Target, FAM136A from scallops (Pectinidae), possibly one domain of the protein: MEAAQARVQNAVTARSEELEKGQIRSVEAEMYKCNLKCVENQSYSVEDKDHCLERCSSRMMQIQKYVQSEMEAYQNRLQRCAMDCQDKARDKMPASPKDGVVDKIRGELEKCMINCADSHVELVGPMFKRMGKSIASNKYS

Starting design, a 68-residue minibinder: SKQLRRLKRRLDRIDDDDDAGRALRELLKLVVKFFSVQEETFDNVFDNLGPIFRELRRRQRRRRRRRR

Modelled complex:
């Protein structure tokens, strides 16, 4: 079970590093250029400068919200898969289970959750590819 | 997460006076651990996307607390 969860983590980590370099960093650079213009403007009050800086971060905040939403949807799918495994284990449990029966059901539960993790590893690539395209086109629907 | 909190409440409510209840409680602990590891993994994703994401989330949360 730990090895399967590590496979999910490794896939997500690798794709997130690619997304950062491929799409996010250039948006971050544009934000800093925008920030510099706000700070250089000596005619701004402190309040005007703060509003200017807030406008500069708008696209990055949209990206953060979008990425969070996609990751939450993925997490919810994986958790539903594991809950189905739990439901199967509950349905199999007899009223007075012997230790060997409990051990068998535990093993089936663990295998079921391993399959959940591994099947969801396959979804990581497409999810991050879609996110990269959405960020590049500035469309998040 | 909502799902993890629901699962933990379900764990606390299992009647473990009999052998089946005790067994189901132990199995549910494995699922709680599975959810916890997955949530930790996803928190680490935002660290990998760069410190700017963490800073922008902190700014957004402070603005919500100040409004209304």
């Amino acid at each position: 079970m730990e090895a399967a969860q590590a496979r999910v983590q490794n896939a997500v980590t690798a794709r997130s590093e690619e997304l950062e370099k491929g799409q996010i960093r250039s948006v971050e650079a544009e934000m800093y250029k925008c920030n510099l213009k706000c700070v250089e403007n000596q005619s701004y009050s402190v309040e005007d400068k703060d509003h200017c800086l807030e406008r500069c971060s708008s696209r990055m905040m949209q990206i953060q919200k979008y990425v969070q939403s996609e990751m939450e949807a993925y997490q919810n799918r994986l958790q539903r898969c594991a809950m189905d495994c739990q439901d199967k284990a509950r349905d199999k449990m007899p009223a007075s289970p012997k230790d060997g029966v409990v051990d068998k059901i535990r093993g089936e539960l663990e295998k079921c959750m391993i399959n959940c993790a591994d099947s969801h590893v396959e979804l990581v690539g497409p999810m991050f590819k879609r996110m990269g395209k959405s960020i590049a086109s500035n469309k998040y629907s | 997460s909502k799902q993890l909190r629901r699962l933990k409440r379900r764990l606390d409510r299992i009647d473990d006076d009999d052998d089946a209840g005790r067994a189901l409680r132990e199995l549910l602990k494995l699922v709680v651990k599975f959810f916890s590891v997955q949530e930790e993994t996803f928190d680490n994703v935002f660290d990998n996307l760069g410190p700017i994401f963490r800073e922008l989330r902190r700014r957004q949360r402070r603005r919500r607390r100040r409004r209304r």

The site was a long, mostly helical surface. The binder's second helix ran from the target's loop around M93 and P97, past L109, M113 and L78, to I24. Its third helix lay near target M60, and its first touched target M83. All structures and binding outcomes here were computed, and none was checked by experiment.

The first step made two swaps, R10E and N44R. Binder R10 sat near the like-charged target R90, and N44 grazed target Q9. Predicted binding was unchanged. E10 and R44 hardly touched those partners, so the repulsion removed was probably minor.

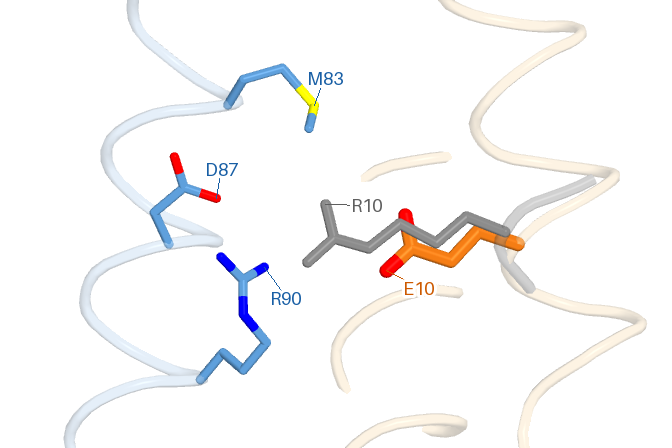
R10E near target M83, D87 and R90, with the old side chain gray, the new one orange and target residues blue. Here and below, any dashes link polar atoms that lie close in one sampled model; some don't hold up in repeat predictions, and the text doesn't count them.

Next came A20P and V31L, on the second helix. A20 had rested against target A95 and P97, and V31 against Q86, L109 and M113. The pair was expected to hurt. P20 only brushed the loop, while L31 left target L109 and M113 for A82 and M83. The larger leucine may have fitted valine's niche poorly.

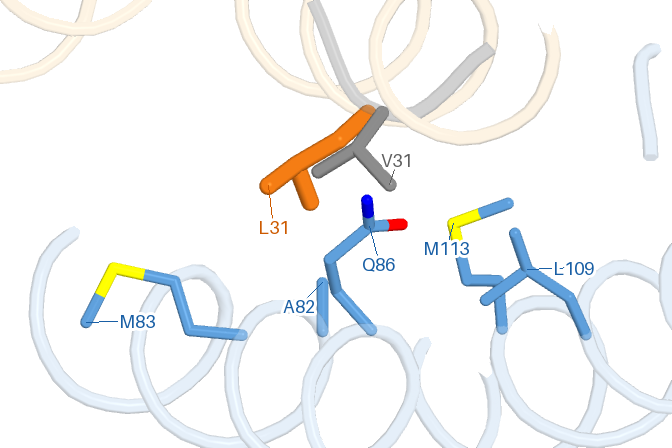
V31L with target A82, M83, Q86, L109 and M113.

The third step combined A20E, L27K, L30I and K33R. Besides A20's loop contacts, L27 lay against target R106 and L109, L30 against R106 and E110, and K33 grazed E2. Predicted binding was reduced. E20 skimmed the loop, I30 traded target E110 for M1 and L109, and R33 found no stable partner. K27 put a positive charge among nonpolar residues and beside target R106, a plausible cost.

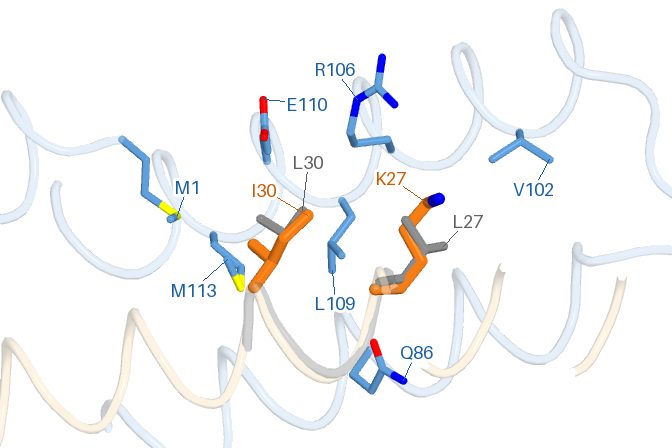
L27K and L30I with target M1, R106, L109, E110 and M113.

Q3A, F42M, N44R and I52R followed. Binder Q3 and N44 grazed target Q79 and Q9, F42 lay against M71, Y74 and Q75, and I52 against E28, M31 and M60. Predicted binding improved, and this became the running best, carrying all four swaps forward. A3 stayed marginal, M42 kept the ring's partners, and R52 retained only target M31. R44 hydrogen-bonded to target Q9, and binder N48 to S16. These bonds may have helped, but N44R had brought no gain in the first step, and no swap can be credited alone.

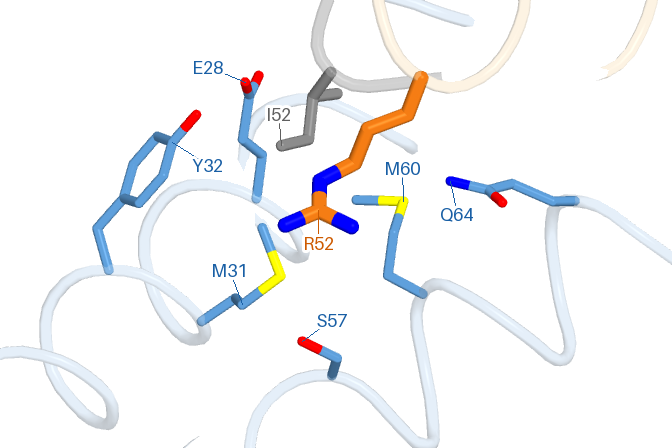
I52R with target E28, M31, Y32, S57, M60 and Q64.

The fifth step tried Q38Y and R57K. In the running best, Q38 rested on target Q75 and L78, while R57 had no lasting contact. The result was expected to be a much weaker binder. Y38 kept L78 but turned toward target Q5 and V8, and binder V31 lost Q86. Since K57 also stayed clear of the target, the bulky ring was the likelier cause.

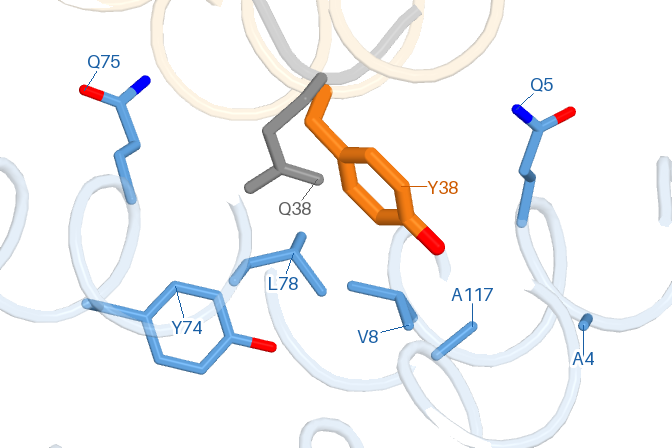
Q38Y with target Q5, V8, Y74, Q75 and L78.

Then came L24Q and F53V. L24 had touched target R90 and M93, and F53 had covered I24, M60, Q64 and V67. Together they were predicted to be harmless. Q24 kept both partners and hydrogen-bonded to R90's backbone, while V53 settled on target M60 and M61. Position 53 apparently did not require a ring.

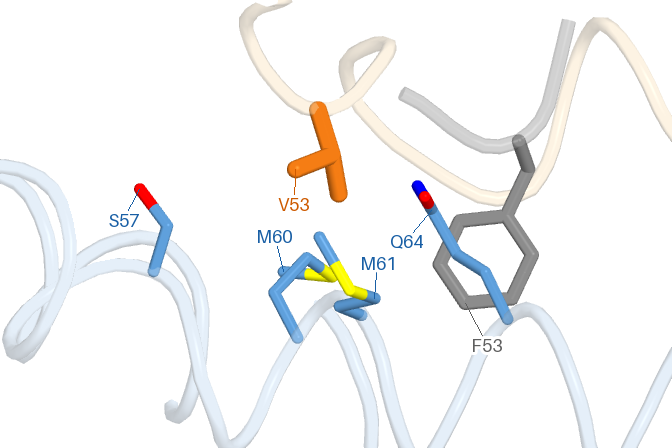
F53V with target S57, M60, M61 and Q64, the old binder overlaid on the new pose.

K33P and Q38S changed a residue with no steady partner and the glutamine against target Q75 and L78. This step was predicted to be harmful. S38 hydrogen-bonded to target Q75 and Q79 but gave up L78, and P33 grazed Q5. Proline cannot donate a helical hydrogen bond and may have disturbed its neighbor, binder F34, which lost target M1.

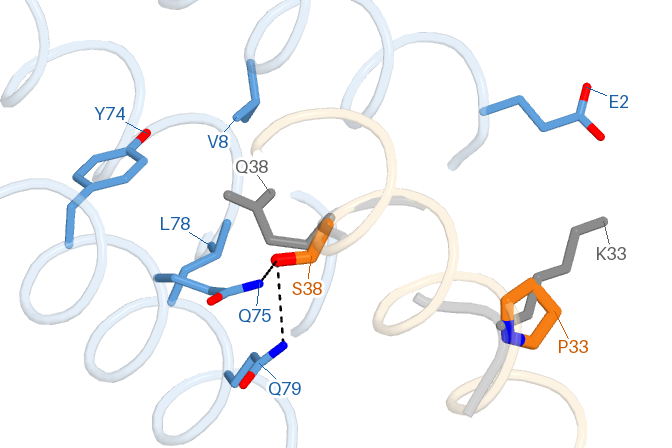
Q38S and K33P with target E2, V8, Y74, Q75, L78 and Q79.

The eighth step made R10S, V37I, N48G and L49K. R10 lay near target R90, V37 touched Q5, N48 hydrogen-bonded to T13 and S16, and L49 nestled against S16, L19 and I24. Predicted binding fell sharply. The binder shifted, leaving all four new residues with little or no contact. Charging a nonpolar anchor at 49, beside a helix-loosening glycine, could explain this.

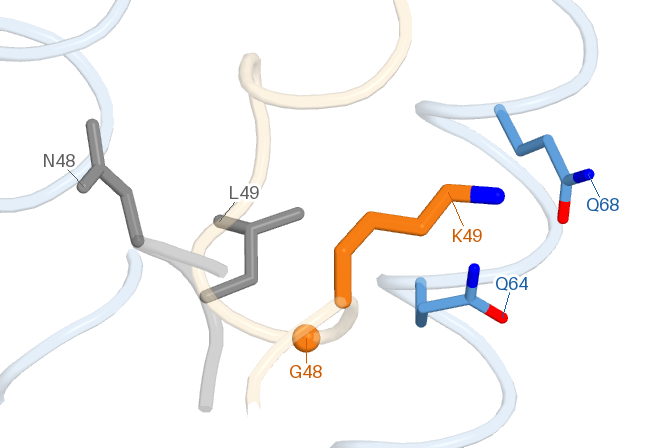
L49K and N48G with target Q64 and Q68, the old binder overlaid on the new pose.

L28K, V31N, R44L and F46I came next. L28 and V31 shared target Q86, with V31 also reaching L109 and M113. R44 bonded to target Q9, and F46 lay against Q68 and M71. The set was expected to hurt badly. L44 still touched Q9 and N31 hydrogen-bonded to Q86, but N31 lost both nonpolar partners, K28 nearly detached and I46 had no stable contact. One polar bond probably could not repay so much lost packing.

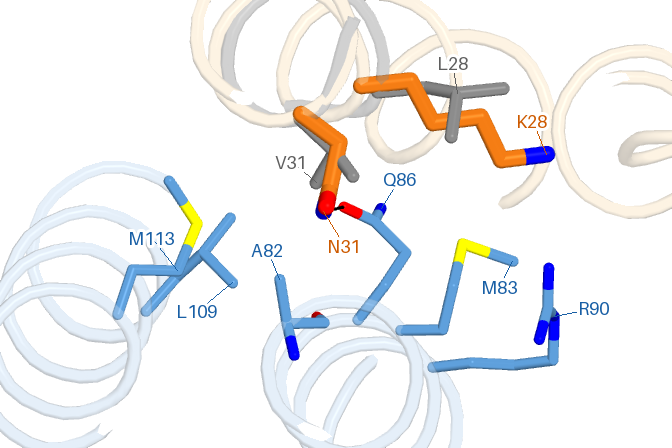
V31N and L28K with target A82, M83, Q86, R90, L109 and M113.

The tenth step put L56R and Q60K on the third helix. L56 had touched target Q64 and Q68, and Q60 had touched Q68 and hydrogen-bonded to E72. Predicted binding held level. R56 lay along target Q64 and K65, and K60 formed a salt bridge with E72. Such bridges often add little where water competes for both charges.

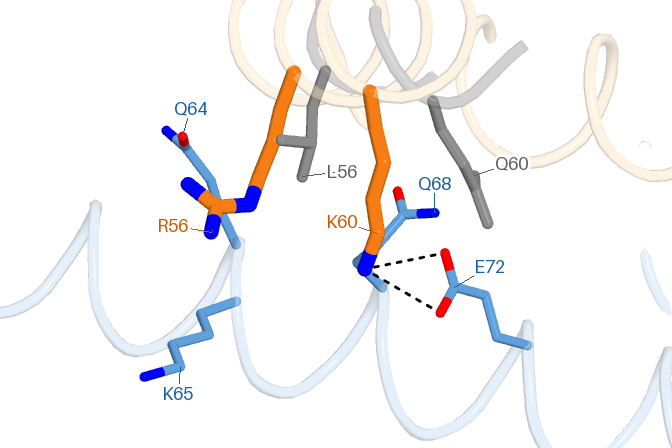
L56R and Q60K with target Q64, K65, Q68 and E72.

D19W and L27W replaced the residue against target P97 and the leucine against R106 and L109. A far weaker binder was expected from this pair. The pose moved, with W19 on target V102 and W27 on M1, and binder A20, A23 and L24 lost loop contacts. The large rings likely could not fit the original arrangement.

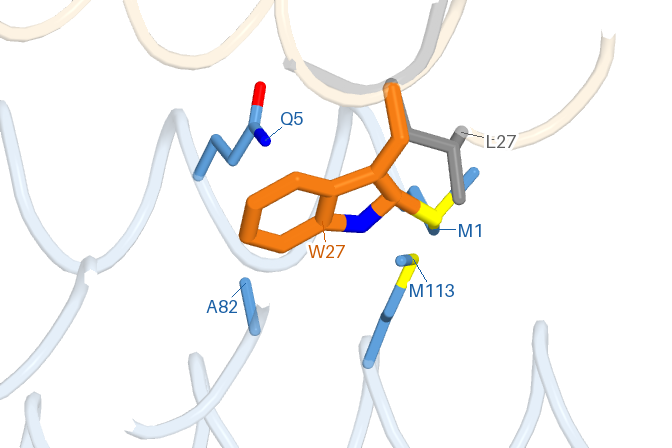
L27W with target M1, Q5, A82 and M113, the old binder overlaid on the new pose.

The twelfth step paired L7W with F34V. L7 touched target M83, while F34 sat among M1, Q5, L78, A82, M113 and A117. Predicted binding dropped. W7 kept M83 and added target Q86, but V34 reached only M1 and M113. Valine probably left much of this pocket unfilled.

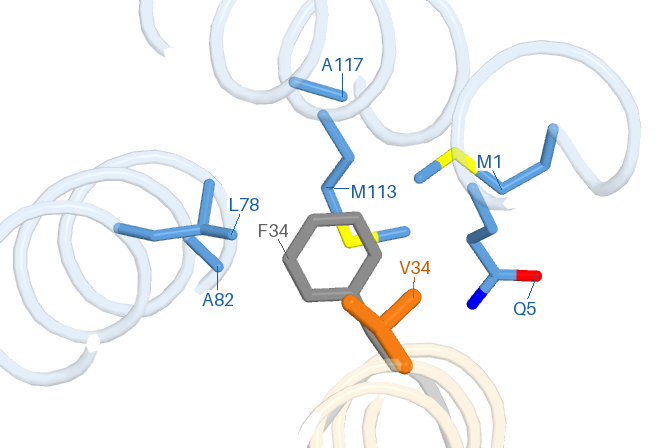
F34V with target M1, Q5, L78, A82, M113 and A117.

S1H, A20R, F35Y and N48P were then tried together. S1 grazed target Q79, A20 met A95 and P97, F35 lay on Q79 and M83, and N48 bonded to T13 and S16. The combination was predicted to be harmful. H1 had no partner, R20 hydrogen-bonded to the backbone of target R90 and M93, and Y35 to that of Q79. However, Y35 lost target M83 and P48 lost the asparagine's bonds, which, with proline's strain on the helix, may have outweighed the gains.

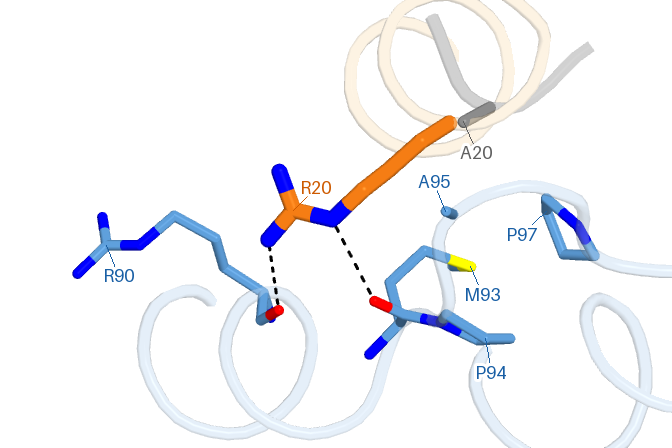
A20R with target R90, M93, P94, A95 and P97.

V37G and V45A trimmed the valines resting on target Q5 and on V12 and M71, respectively. Predicted binding was essentially unchanged. Both smaller residues only skimmed the target, and binder T41 picked up V12. Neither valine seemed to carry much of the interface.

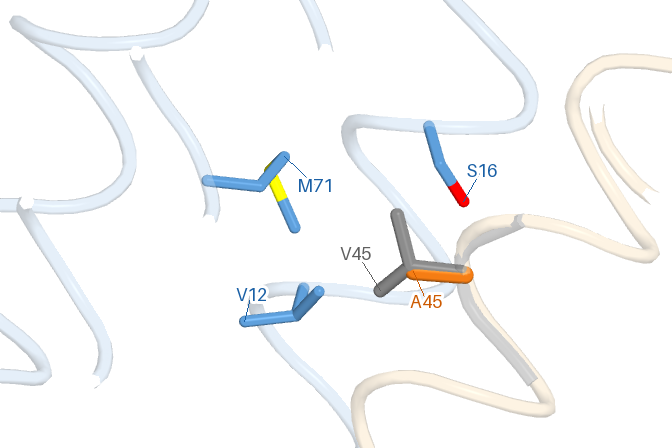
V45A with target V12, S16 and M71.

The fifteenth step brought D19E, K29E, N48I and L56P. D19 touched target P97, K29 had no steady partner, N48 engaged T13, S16 and E17, and L56 met Q64 and Q68. These were predicted to be harmless overall. E19 kept P97, while E29 and P56 stayed off the target. I48 packed against the asparagine's former partners, suggesting that nonpolar contact could stand in for hydrogen bonds there.

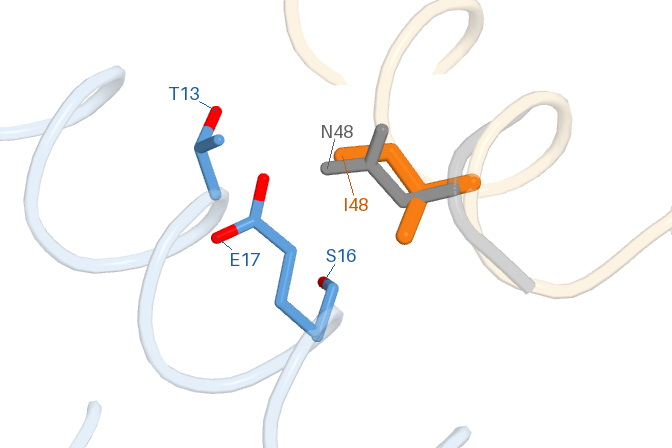
N48I with target T13, S16 and E17.

L49H and F53H altered the leucine against target S16, L19 and I24 and the ring against I24, M60, Q64 and V67. The design was expected to bind more weakly. H49 touched target E20 and I24 but lost L19, and H53 hydrogen-bonded to target E28 and Q64. Valine had been tolerated at 53, so added polarity at either position seemed a likelier cause than lost bulk.

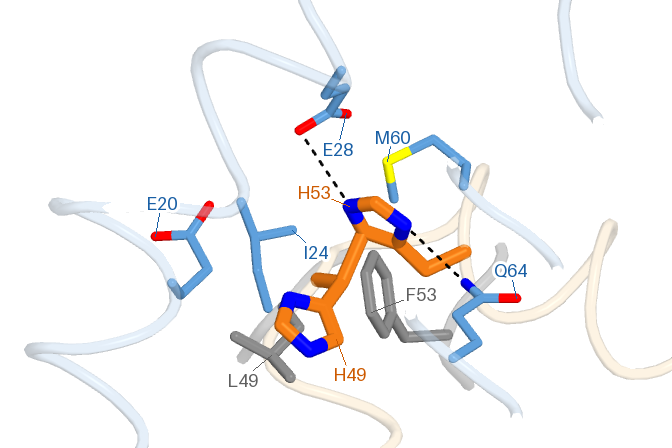
F53H and L49H with target E20, I24, E28, M60 and Q64, the old binder overlaid on the new pose.

A20L was then combined with V45A. A20 had touched target A95 and P97, and V45 had touched V12 and M71. The pair was expected to help, and it became the running best. L20 kept both loop contacts and added target M93, A45 only skimmed its partners, and binder E26 formed a salt bridge with target R106. Because V45A had been neutral alongside V37G, fuller nonpolar packing at 20 was the likelier source, though A20L was never tried alone.

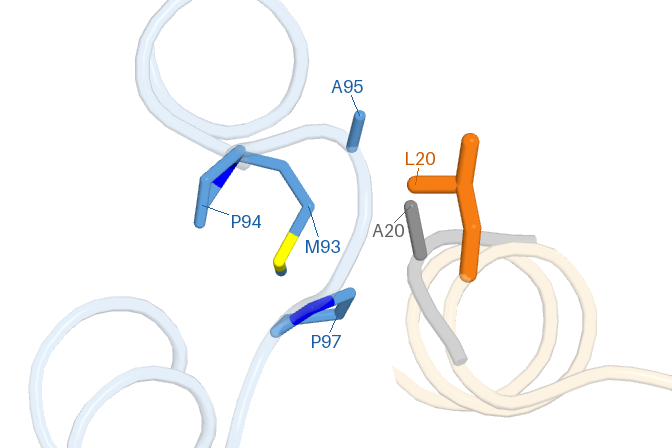
A20L with target M93, P94, A95 and P97.

That design was the overall best, carrying Q3A, A20L, F42M, N44R, V45A and I52R. It had a confidently modelled interface and was expected to be a much stronger binder than the start.

Final design: SKALRRLKRRLDRIDDDDDLGRALRELLKLVVKFFSVQEETMDRAFDNLGPRFRELRRRQRRRRRRRR

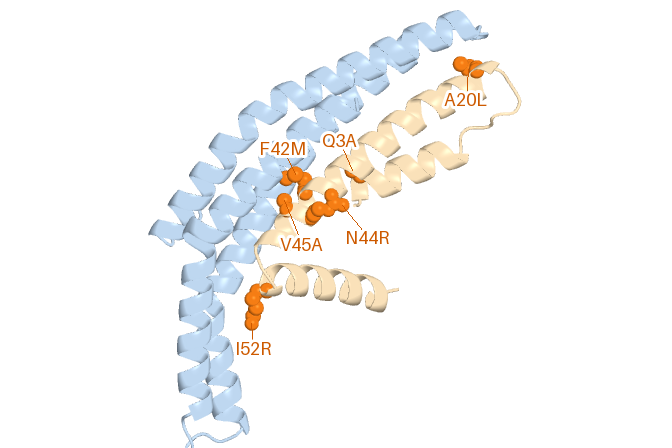
The final complex, with the target pale blue, the binder pale orange and side chains that differ from the start as orange spheres.

The predictions favored a row of well-fitted nonpolar side chains along the binder's second helix, though grouped swaps make each assignment an inference. This meant leucine at 20 against the target's M93, A95 and P97, leucine at 27 and valine at 31 near target L109, and phenylalanine at 34 in the pocket around target L78 and M113. Farther along, they favored phenylalanine at 35 and 46 by target M83 and M71, medium-sized glutamine at 38, and leucine at 49 against target L19 and I24. Methionine at 42 and arginine at 44 and 52 belonged to the preferred combination.

Binder positions 10, 24, 37, 45, 56 and 60 tolerated change, and 53 accepted a smaller nonpolar residue. The predictions argued against charged or polar residues at 27, 31 and 49, large rings at 27 and 38, a small residue at 34, and proline in the second helix. New hydrogen bonds generally did not make up for lost nonpolar packing.